User: My target is a carrier domain-containing protein from Myxococcota, possibly just one domain of it: MSTETQSSIRDELLTYIKTELASPNSGDLEADTNLSGVVDSTAVMEVVVWIEGKYGFDVEIDDITPDNFGSVNTLVAYIEKHRKK

My starting design is a 94-residue minibinder: SRAEKEEILRVVKKHEGLLARRRAKNGGRLTKNQRREMFKLKWIAIKLEEMLAAGSDDKAAIASLRKEALEIKAEVEVLVAAAEAGEDNEEENN

Backbone model:
């Protein structure tokens, strides 16, 4: 797993959430920020759809857990594990 | 309040169960609309469970989650009723 690849995914994801989905409280979004406090249920669906289209895999319903979706950092690890290489 | 958060979570878990039953009947698959609502329910449950664990009484967040949960509840009930209507028609034909 490449540190450069994870850094690229992290930056793209932070940018996407901050610019396209952010609530008024997202101004402090960092890679370790708790996502459930920043994105609502509609926004998380936008994130899932964006991930599926950008990284080429289907997000499983059973993968919607704090371990995978708790922060941008955990979501990056989840994406890297599942994306097609 | 705690009781308010627990009631919302109960609604969320009930409707997760309804969709899980539909998933089991359909070979582990959900329709696109059912899948969307299941993702939303999973997400709301995470937030509610975090708030319950922290003892959070953020009334604005609770009101927002209640509104989201009621909207999802209404859509799930429509989706499940439509699926069950198809089953009832099949059984009548047997």
């Amino acid at each position: 797993m490449s540190t450069e690849t994870q850094s690229s995914i992290r930056d793209e994801l932070l940018t996407y959430i901050k610019t396209e989905l952010a609530s008024p409280n997202s101004g402090d979004l960092e890679a370790d920020t708790n996502l459930s406090g920043v994105v609502d249920s509609t926004a998380v669906m936008e994130v899932v759809v964006w991930i599926e289209g950008k990284y080429g895999f289907d997000v499983e319903i059973d993968d919607i857990t704090p371990d995978n979706f708790g922060s941008v950092n955990t979501l990056v690890a989840y994406i890297e594990k599942h994306r097609k290489k | 309040s705690r009781a308010e958060k627990e009631e919302i979570l109960r609604v969320v878990k009930k409707h997760e169960g309804l969709l899980a039953r539909r998933r089991a009947k359909n070979g582990g698959r959900l329709t696109k609309n059912q899948r969307r609502e299941m993702f939303k329910l999973k997400w709301i449950a995470i937030k509610l469970e975090e708030m319950l664990a922290a003892g959070s009484d953020d009334k604005a967040a609770i009101a927002s989650l209640r509104k989201e949960a009621l909207e999802i509840k209404a859509e799930v009930e429509v989706l499940v009723a439509a699926a069950e209507a198809g089953e009832d028609n099949e059984e009548e034909n047997n």

How does it sit on the target?

Reply: Every structure and outcome here is a computed prediction, with no measurement behind it. The binder's second helix does most of the work. Its Trp43 lies among the target's Leu35, Ser36, Val39, Asp40, Ser41, Val44 and Phe69, and hydrogen-bonds to that valine 39 backbone. One turn away, the binder's Phe39 covers a hydrophobic patch that includes the target's Met45, Val48, Ile61 and Ile64.

Polar contacts surround this core. The binder's Arg35 and Arg23 form salt bridges with the target's Glu52 and Asp62, respectively. The binder's Glu50 hydrogen-bonds to the target's Asn34 and Ser36, and its Glu68, on the third helix, to the target's Ser41.

User: How does the K42I mutant fare against the starting design?

Reply: It is predicted to fare about equally. On the second helix, Lys42 rests against the target's Ile61 and Ile64, while the isoleucine reaches only Ile64. The binder's Arg35 also loses touch with the target's Ile61, and its Glu68 drops a hydrogen bond to the target's Ser41 backbone. A hydrophobic side chain suits these neighbours, but the lysine's carbon chain may already serve that purpose. The start remains the working design.

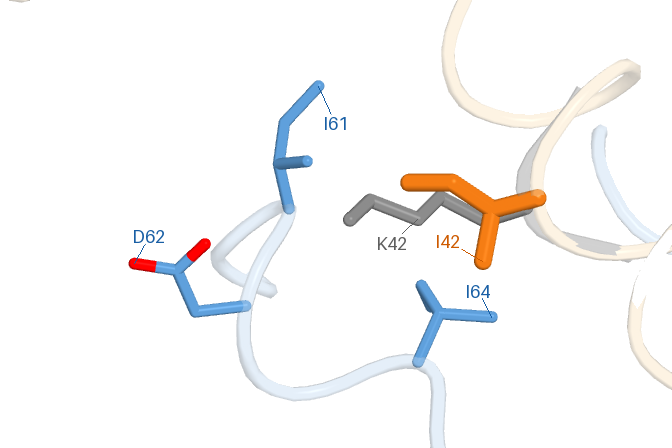
Close-up of K42I near the target's Ile61, Asp62 and Ile64, with the old side chain gray, the new one orange and target residues blue. The close-ups each come from a single predicted structure, whose polar contacts are dashed; the description keeps to bonds found in a majority of the models.

User: Do R35K, F39I and I72P together make a better binder?

Reply: No, a worse one in the prediction. Lys35 keeps the arginine's contacts, but Ile39 reaches only the target's Val48 and Ile64, much less than the phenylalanine covers. Ile72 only grazes the target's Ser41, yet a proline there could bend the third helix, since it cannot donate a backbone hydrogen bond. The binder's Ile44 and Glu68 also lose contacts with that serine. Any of these changes could contribute, and none is kept.

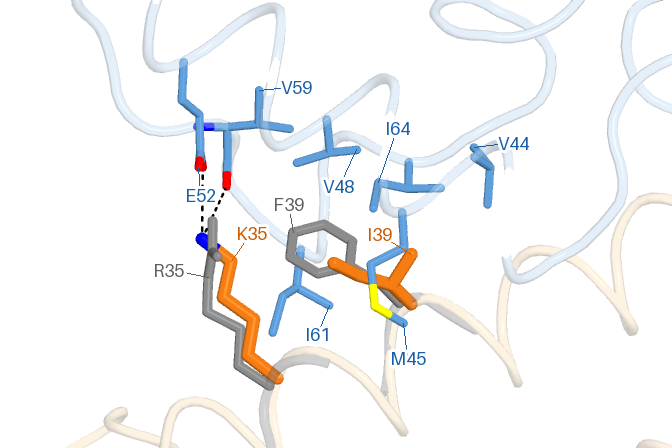
Close-up of F39I and R35K with the target's Met45, Val48, Glu52, Ile61 and Ile64 among the residues drawn.

User: If a mutant with R35V, K47L and E50S were built, would it beat the working design?

Reply: Probably not; it is predicted to fall far short. Val35 still touches the target's Ile61 but gives up the salt bridge to Glu52 and the hydrogen bond to the Val59 backbone. Further along the second helix, Leu47 only brushes the target's Ser36, and Ser50 loses the glutamate's bonds to the target's Asn34 and Ser36. Stripping polar contacts from both ends of the helix plausibly explains the loss, though I can't apportion it.

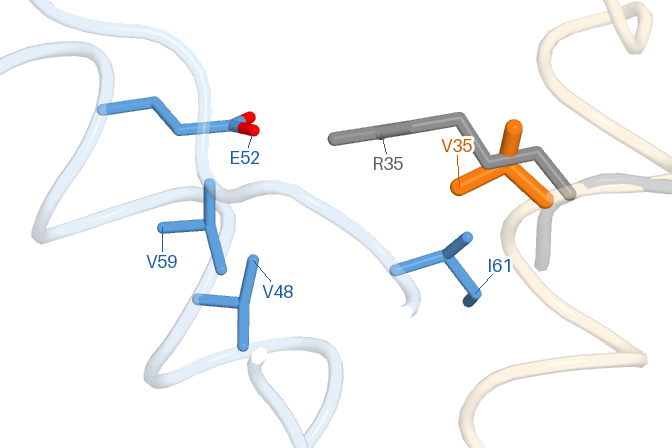
Close-up of R35V with the target's Val48, Glu52, Val59 and Ile61.

User: Gain, loss or no change from F39I, K42I and K47R?

Reply: A predicted gain, and this becomes the working design. Ile39 meets the target's Met45, Ile61 and Ile64, a smaller footprint than the phenylalanine's. Ile42 touches the target's Ile64, and Arg47 lies against the target's Ser36 as the lysine did. The contacts don't explain the improvement. The two isoleucines may fit the hydrophobic patch well as a pair, or the arginine may help, but K42I alone was neutral and neither of the others is isolated.

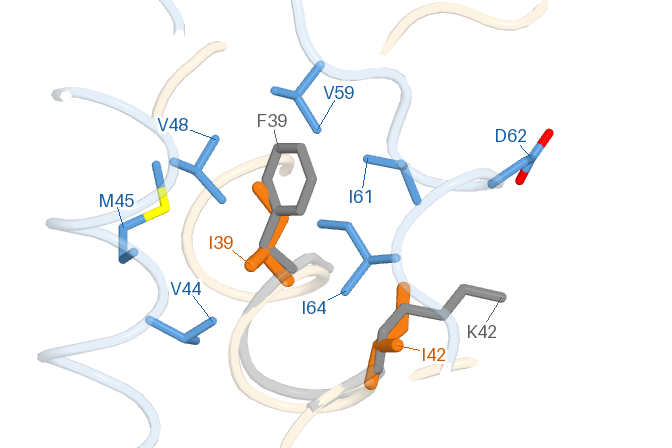
Close-up of F39I and K42I with target residues including Val44, Met45, Val48, Ile61 and Ile64.

User: I only have budget for mutants that improve binding. Does R23L with I42M and I44A qualify?

Reply: It doesn't; predicted binding goes down. On the first helix, Leu23 cannot make the arginine's salt bridge to the target's Asp62. Met42 shifts from the target's Ile64 to Ile61, and the small Ala44 hardly reaches the target's Ser41, where the isoleucine sat. A new hydrogen bond from the binder's Lys40 to that serine evidently doesn't compensate. The missing salt bridge and thinner packing are both plausible causes.

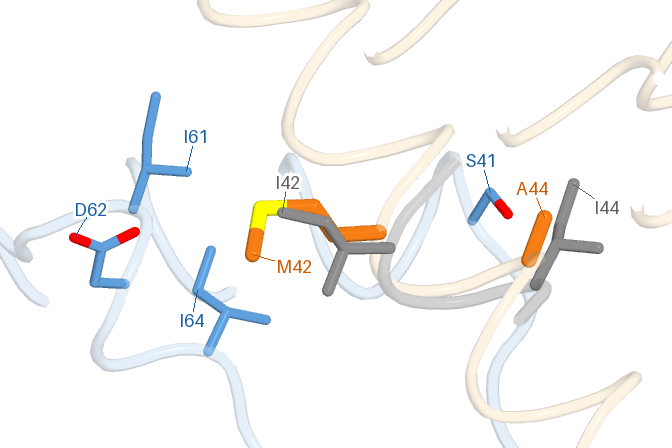
Close-up of I42M and I44A with the target's Ser41, Ile61, Asp62 and Ile64.

User: How does a mutant with R35E, R47K and I72P compare with the working design?

Reply: It fares far worse in the prediction. Glu35 keeps contact with the target's Ile61 but loses the bonds to Glu52 and Val59, and it brings a negative charge toward an acidic partner. Lys47 still meets the target's Ser36 and adds a hydrogen bond to its backbone. Pro72 again interrupts the third helix, and the binder's Glu68 loses its bond to the target's Ser41 backbone. I suspect the charge reversal and the proline, though neither is tested alone.

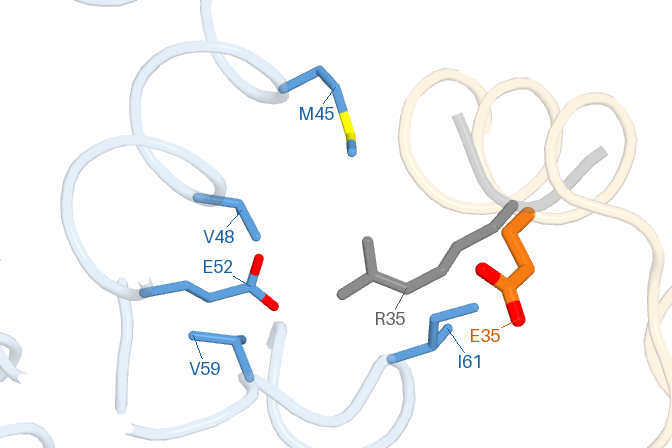
Close-up of R35E with the target's Met45, Val48, Glu52, Val59 and Ile61.

User: Does R35K by itself make this a better binder?

Reply: Yes, it is predicted to, and it joins the working design. Like the arginine, Lys35 pairs with the target's Glu52, hydrogen-bonds to its Val59 backbone and lies against its Ile61. The differences appear elsewhere: the binder's Ile42 gains contact with the target's Ile61, and its Trp43 with the target's Val39. The slimmer lysine may let the helix settle more closely while keeping the positive charge. This also suggests that R35K was not the trouble in the earlier triple mutant, although the background differed.

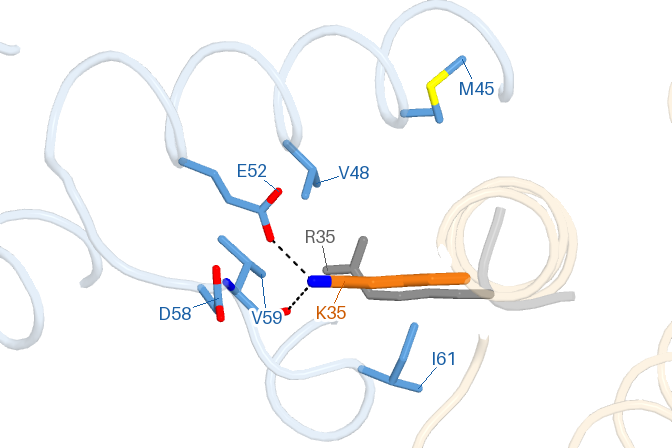
Close-up of R35K with target residues including Glu52, Asp58, Val59 and Ile61.

User: Would an E75A mutant beat the new working design?

Reply: Probably not; they are expected to be even. Position 75 is on the third helix, and neither glutamate nor alanine holds a contact with the target. Both suit a helix, so there is little reason for a difference. Glu75 stays.

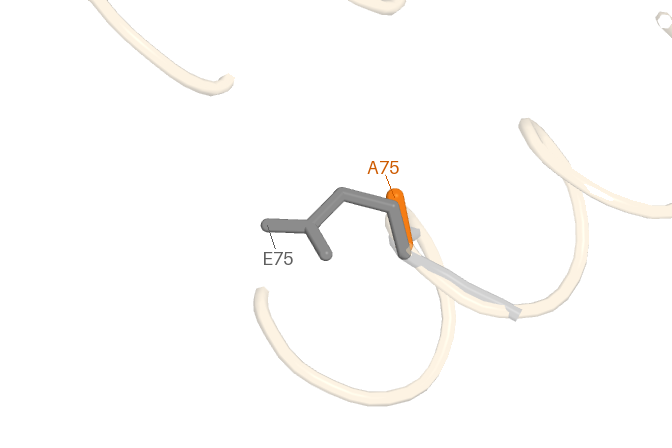
Close-up of E75A, with no target residue near enough to draw.

User: Gain, loss or no change from W43L?

Reply: A large predicted loss. Leu43 touches the target's Ser41, Val44 and Ile64, but gives up Leu35, Ser36, Val39, Asp40 and Phe69. It also has no ring NH to hydrogen-bond to the target's Val39 backbone. Nearby, the binder's Ile39 loses the target's Val48, and its Ile42 loses the target's Ile61. This single change shows how much rests on the tryptophan, probably because it supplies both a broad surface and a well-placed hydrogen-bond donor.

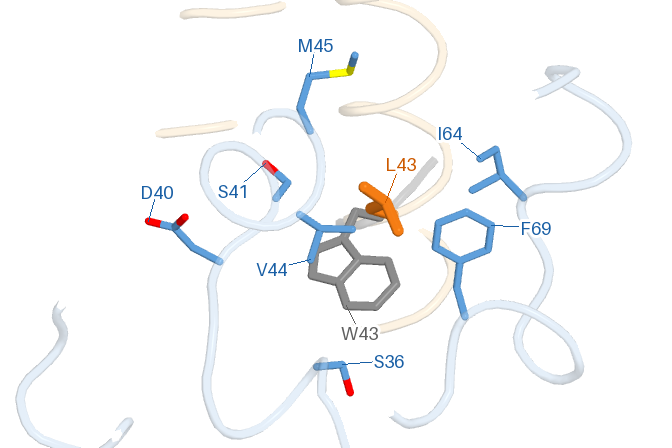
Close-up of W43L with target residues including Ser36, Ser41, Val44, Ile64 and Phe69.

User: Does K67R with I72P and E90D earn a place in my budget?

Reply: It doesn't; predicted binding drops sharply. Position 67 on the third helix and position 90 in the tail stay clear of the target before and after, and Pro72 loses only a glancing contact with the target's Ser41. The binder's Ile42 leaves the target's Ile61, while its Ile46 gains the target's Ile64. Those small shifts hardly explain the drop. The other two changes are conservative, so I infer that the proline disturbs the helix bundle supporting the interface.

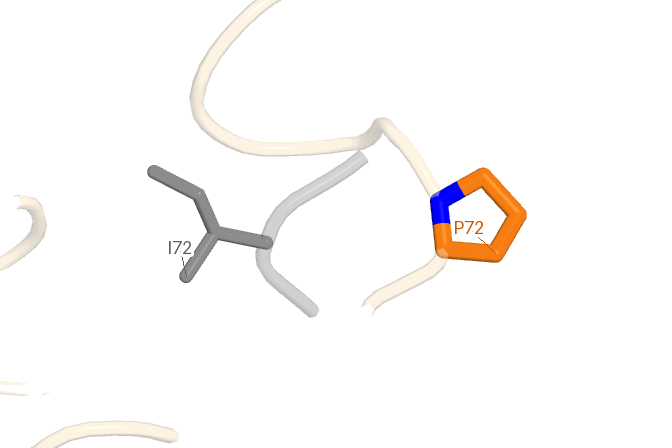
Close-up of I72P, with the old binder laid onto the new pose and no target residue near enough to draw.

User: How does S56D fare?

Reply: About equally, by prediction. Position 56 lies in the loop between the second and third helices, where neither serine nor aspartate engages the target. The extra negative charge appears to be tolerated, but it isn't carried forward.

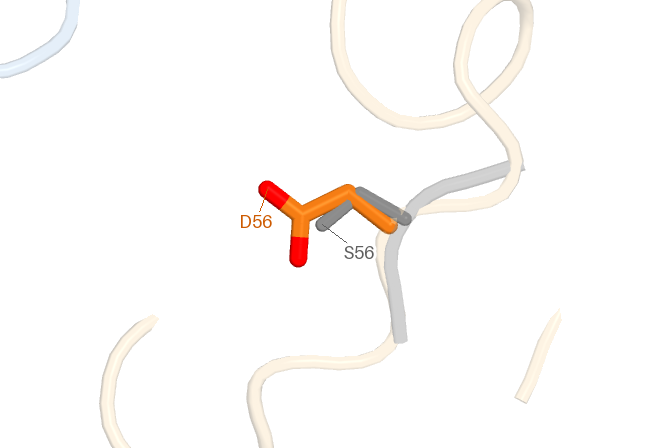
Close-up of S56D, with no target residue close enough to show.

User: Does E90D alone make a better binder?

Reply: No, it's predicted to be no different. The tail residue gets shorter, keeps its charge and still makes no lasting contact with the target. That points to K67R or I72P for the earlier drop, with the proline more likely, since every mutant carrying it has lost ground.

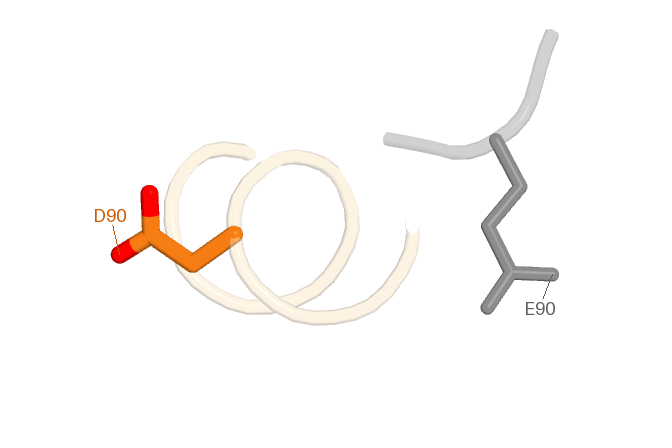
Close-up of E90D, with the old binder laid onto the new pose and no target residue in drawing range.

User: If E92A were built, would it come out ahead?

Reply: Probably not; the prediction has it level with the working design. This removes a charge from the same tail, and neither the glutamate nor the alanine settles against the target.

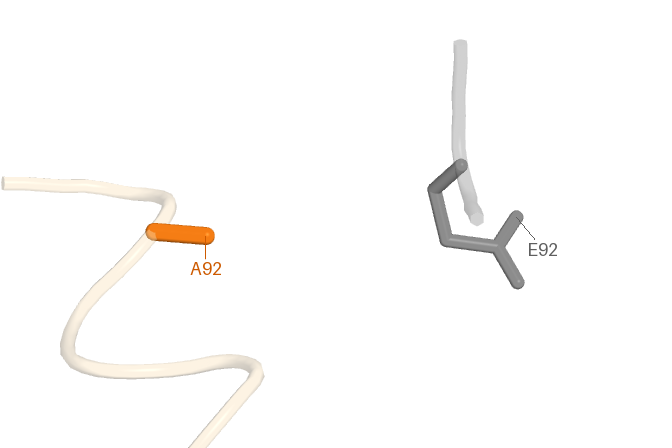
Close-up of E92A, with no target residue near enough to appear.

User: Gain, loss or no change from H15T?

Reply: Essentially no predicted change. Position 15 is on the first helix and has no stable contact with the target as either residue. Threonine is generally a modest helix former, but the scaffold seems to accept it. His15 stays.

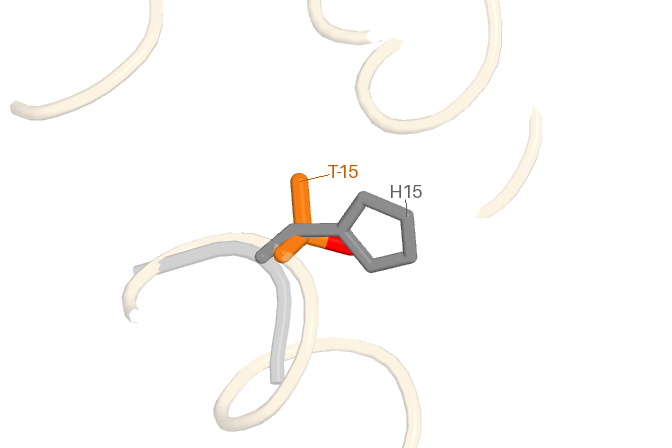
Close-up of H15T, with no target residue close enough to draw.

User: Does L30F with K40P and E50Q qualify for the budget?

Reply: It doesn't; it is predicted to be far worse. The modelling finds no reliable placement on the target, so I can't describe new contacts. In the working design, the loop residue Leu30 skims the target's Ile61, Lys40 lies against the target's Ser41 and Met45, and Glu50 hydrogen-bonds to the target's Ser36. A proline in the middle of the main binding helix is the likeliest cause, though the bulkier Phe30 and uncharged Gln50 could contribute.

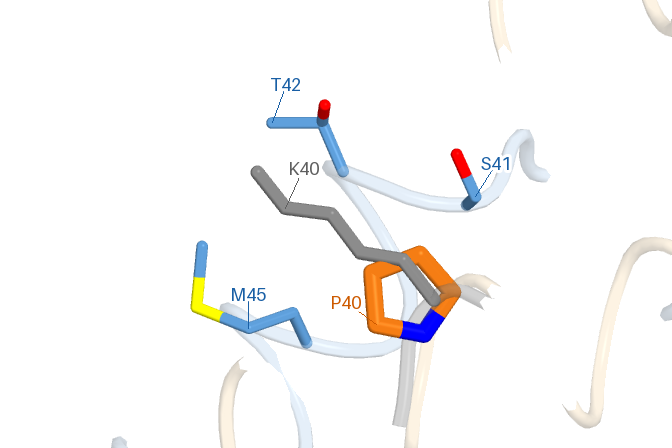
Close-up of K40P, with the mutant laid onto the earlier design's pose beside the target's Ser41, Thr42 and Met45.

User: How does K59E compare with the working design?

Reply: It is expected to fare about equally. This reverses a charge on the third helix, but neither side chain engages the target. Unlike the binder's position 35, this site has no target partner to lose. Lys59 stays.

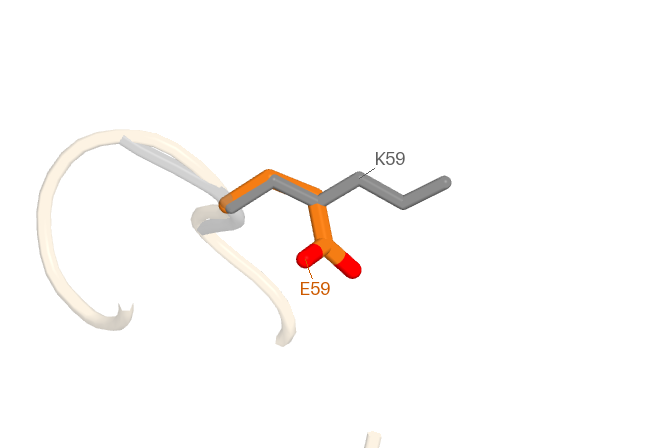
Close-up of K59E, with no target residue near enough to show.

User: Does M38V make a better binder?

Reply: No, the prediction is about the same. On the second helix, both methionine and valine rest against the target's Ile61. A smaller hydrophobic side chain seems sufficient for that contact but offers no advantage, so Met38 stays.

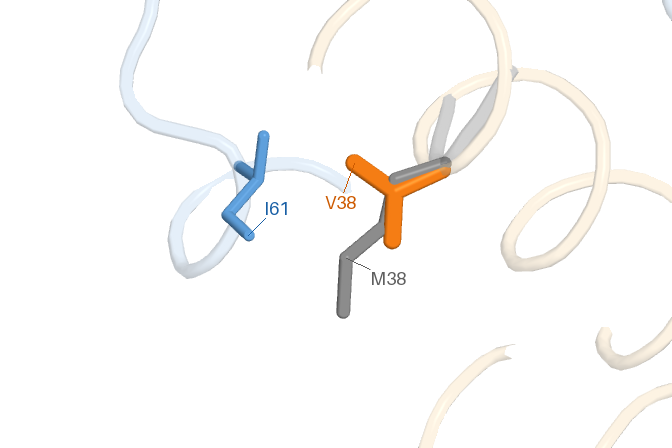
Close-up of M38V with the target's Ile61.

User: Which design is best overall?

Reply: The one carrying R35K, F39I, K42I and K47R. It is predicted to bind far better than the start, with a confidently modelled interface.

Its sequence is: SRAEKEEILRVVKKHEGLLARRRAKNGGRLTKNQKREMIKLIWIAIRLEEMLAAGSDDKAAIASLRKEALEIKAEVEVLVAAAEAGEDNEEENN

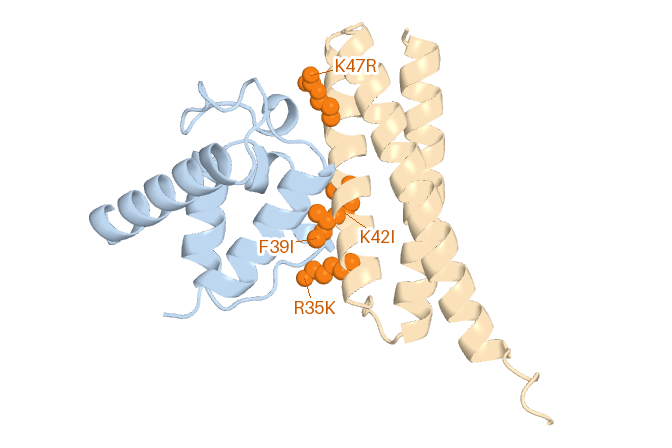
The whole final complex, with the target pale blue, the binder pale orange and the side chains that differ from the start as orange spheres.

User: So what does this target want from a binder?

Reply: The predictions favor an unbroken helix with Trp43 at its centre, reaching the target's Phe69 and hydrogen-bonding to its Val39 backbone. Beside it they favor hydrophobic side chains: Ile39 against the target's Val44, Met45, Val48 and Ile64, Ile42 against its Ile61 and Ile64, and methionine or valine at binder position 38. The two isoleucines arrived with Arg47, which lies on the target's Ser36, so their credit is shared.

At binder position 35, they favor a positive charge facing the target's Glu52, with lysine ahead of arginine. The binder's Arg23, Ile44 and Glu50, which meet the target's Asp62, Ser41 and Ser36 respectively, also look worth keeping, though each was only changed alongside others.

The predictions argue against shrinking the binder's Trp43 to leucine and, less directly, against valine or glutamate at its position 35 and prolines in its second or third helix. Single changes away from the interface make little predicted difference.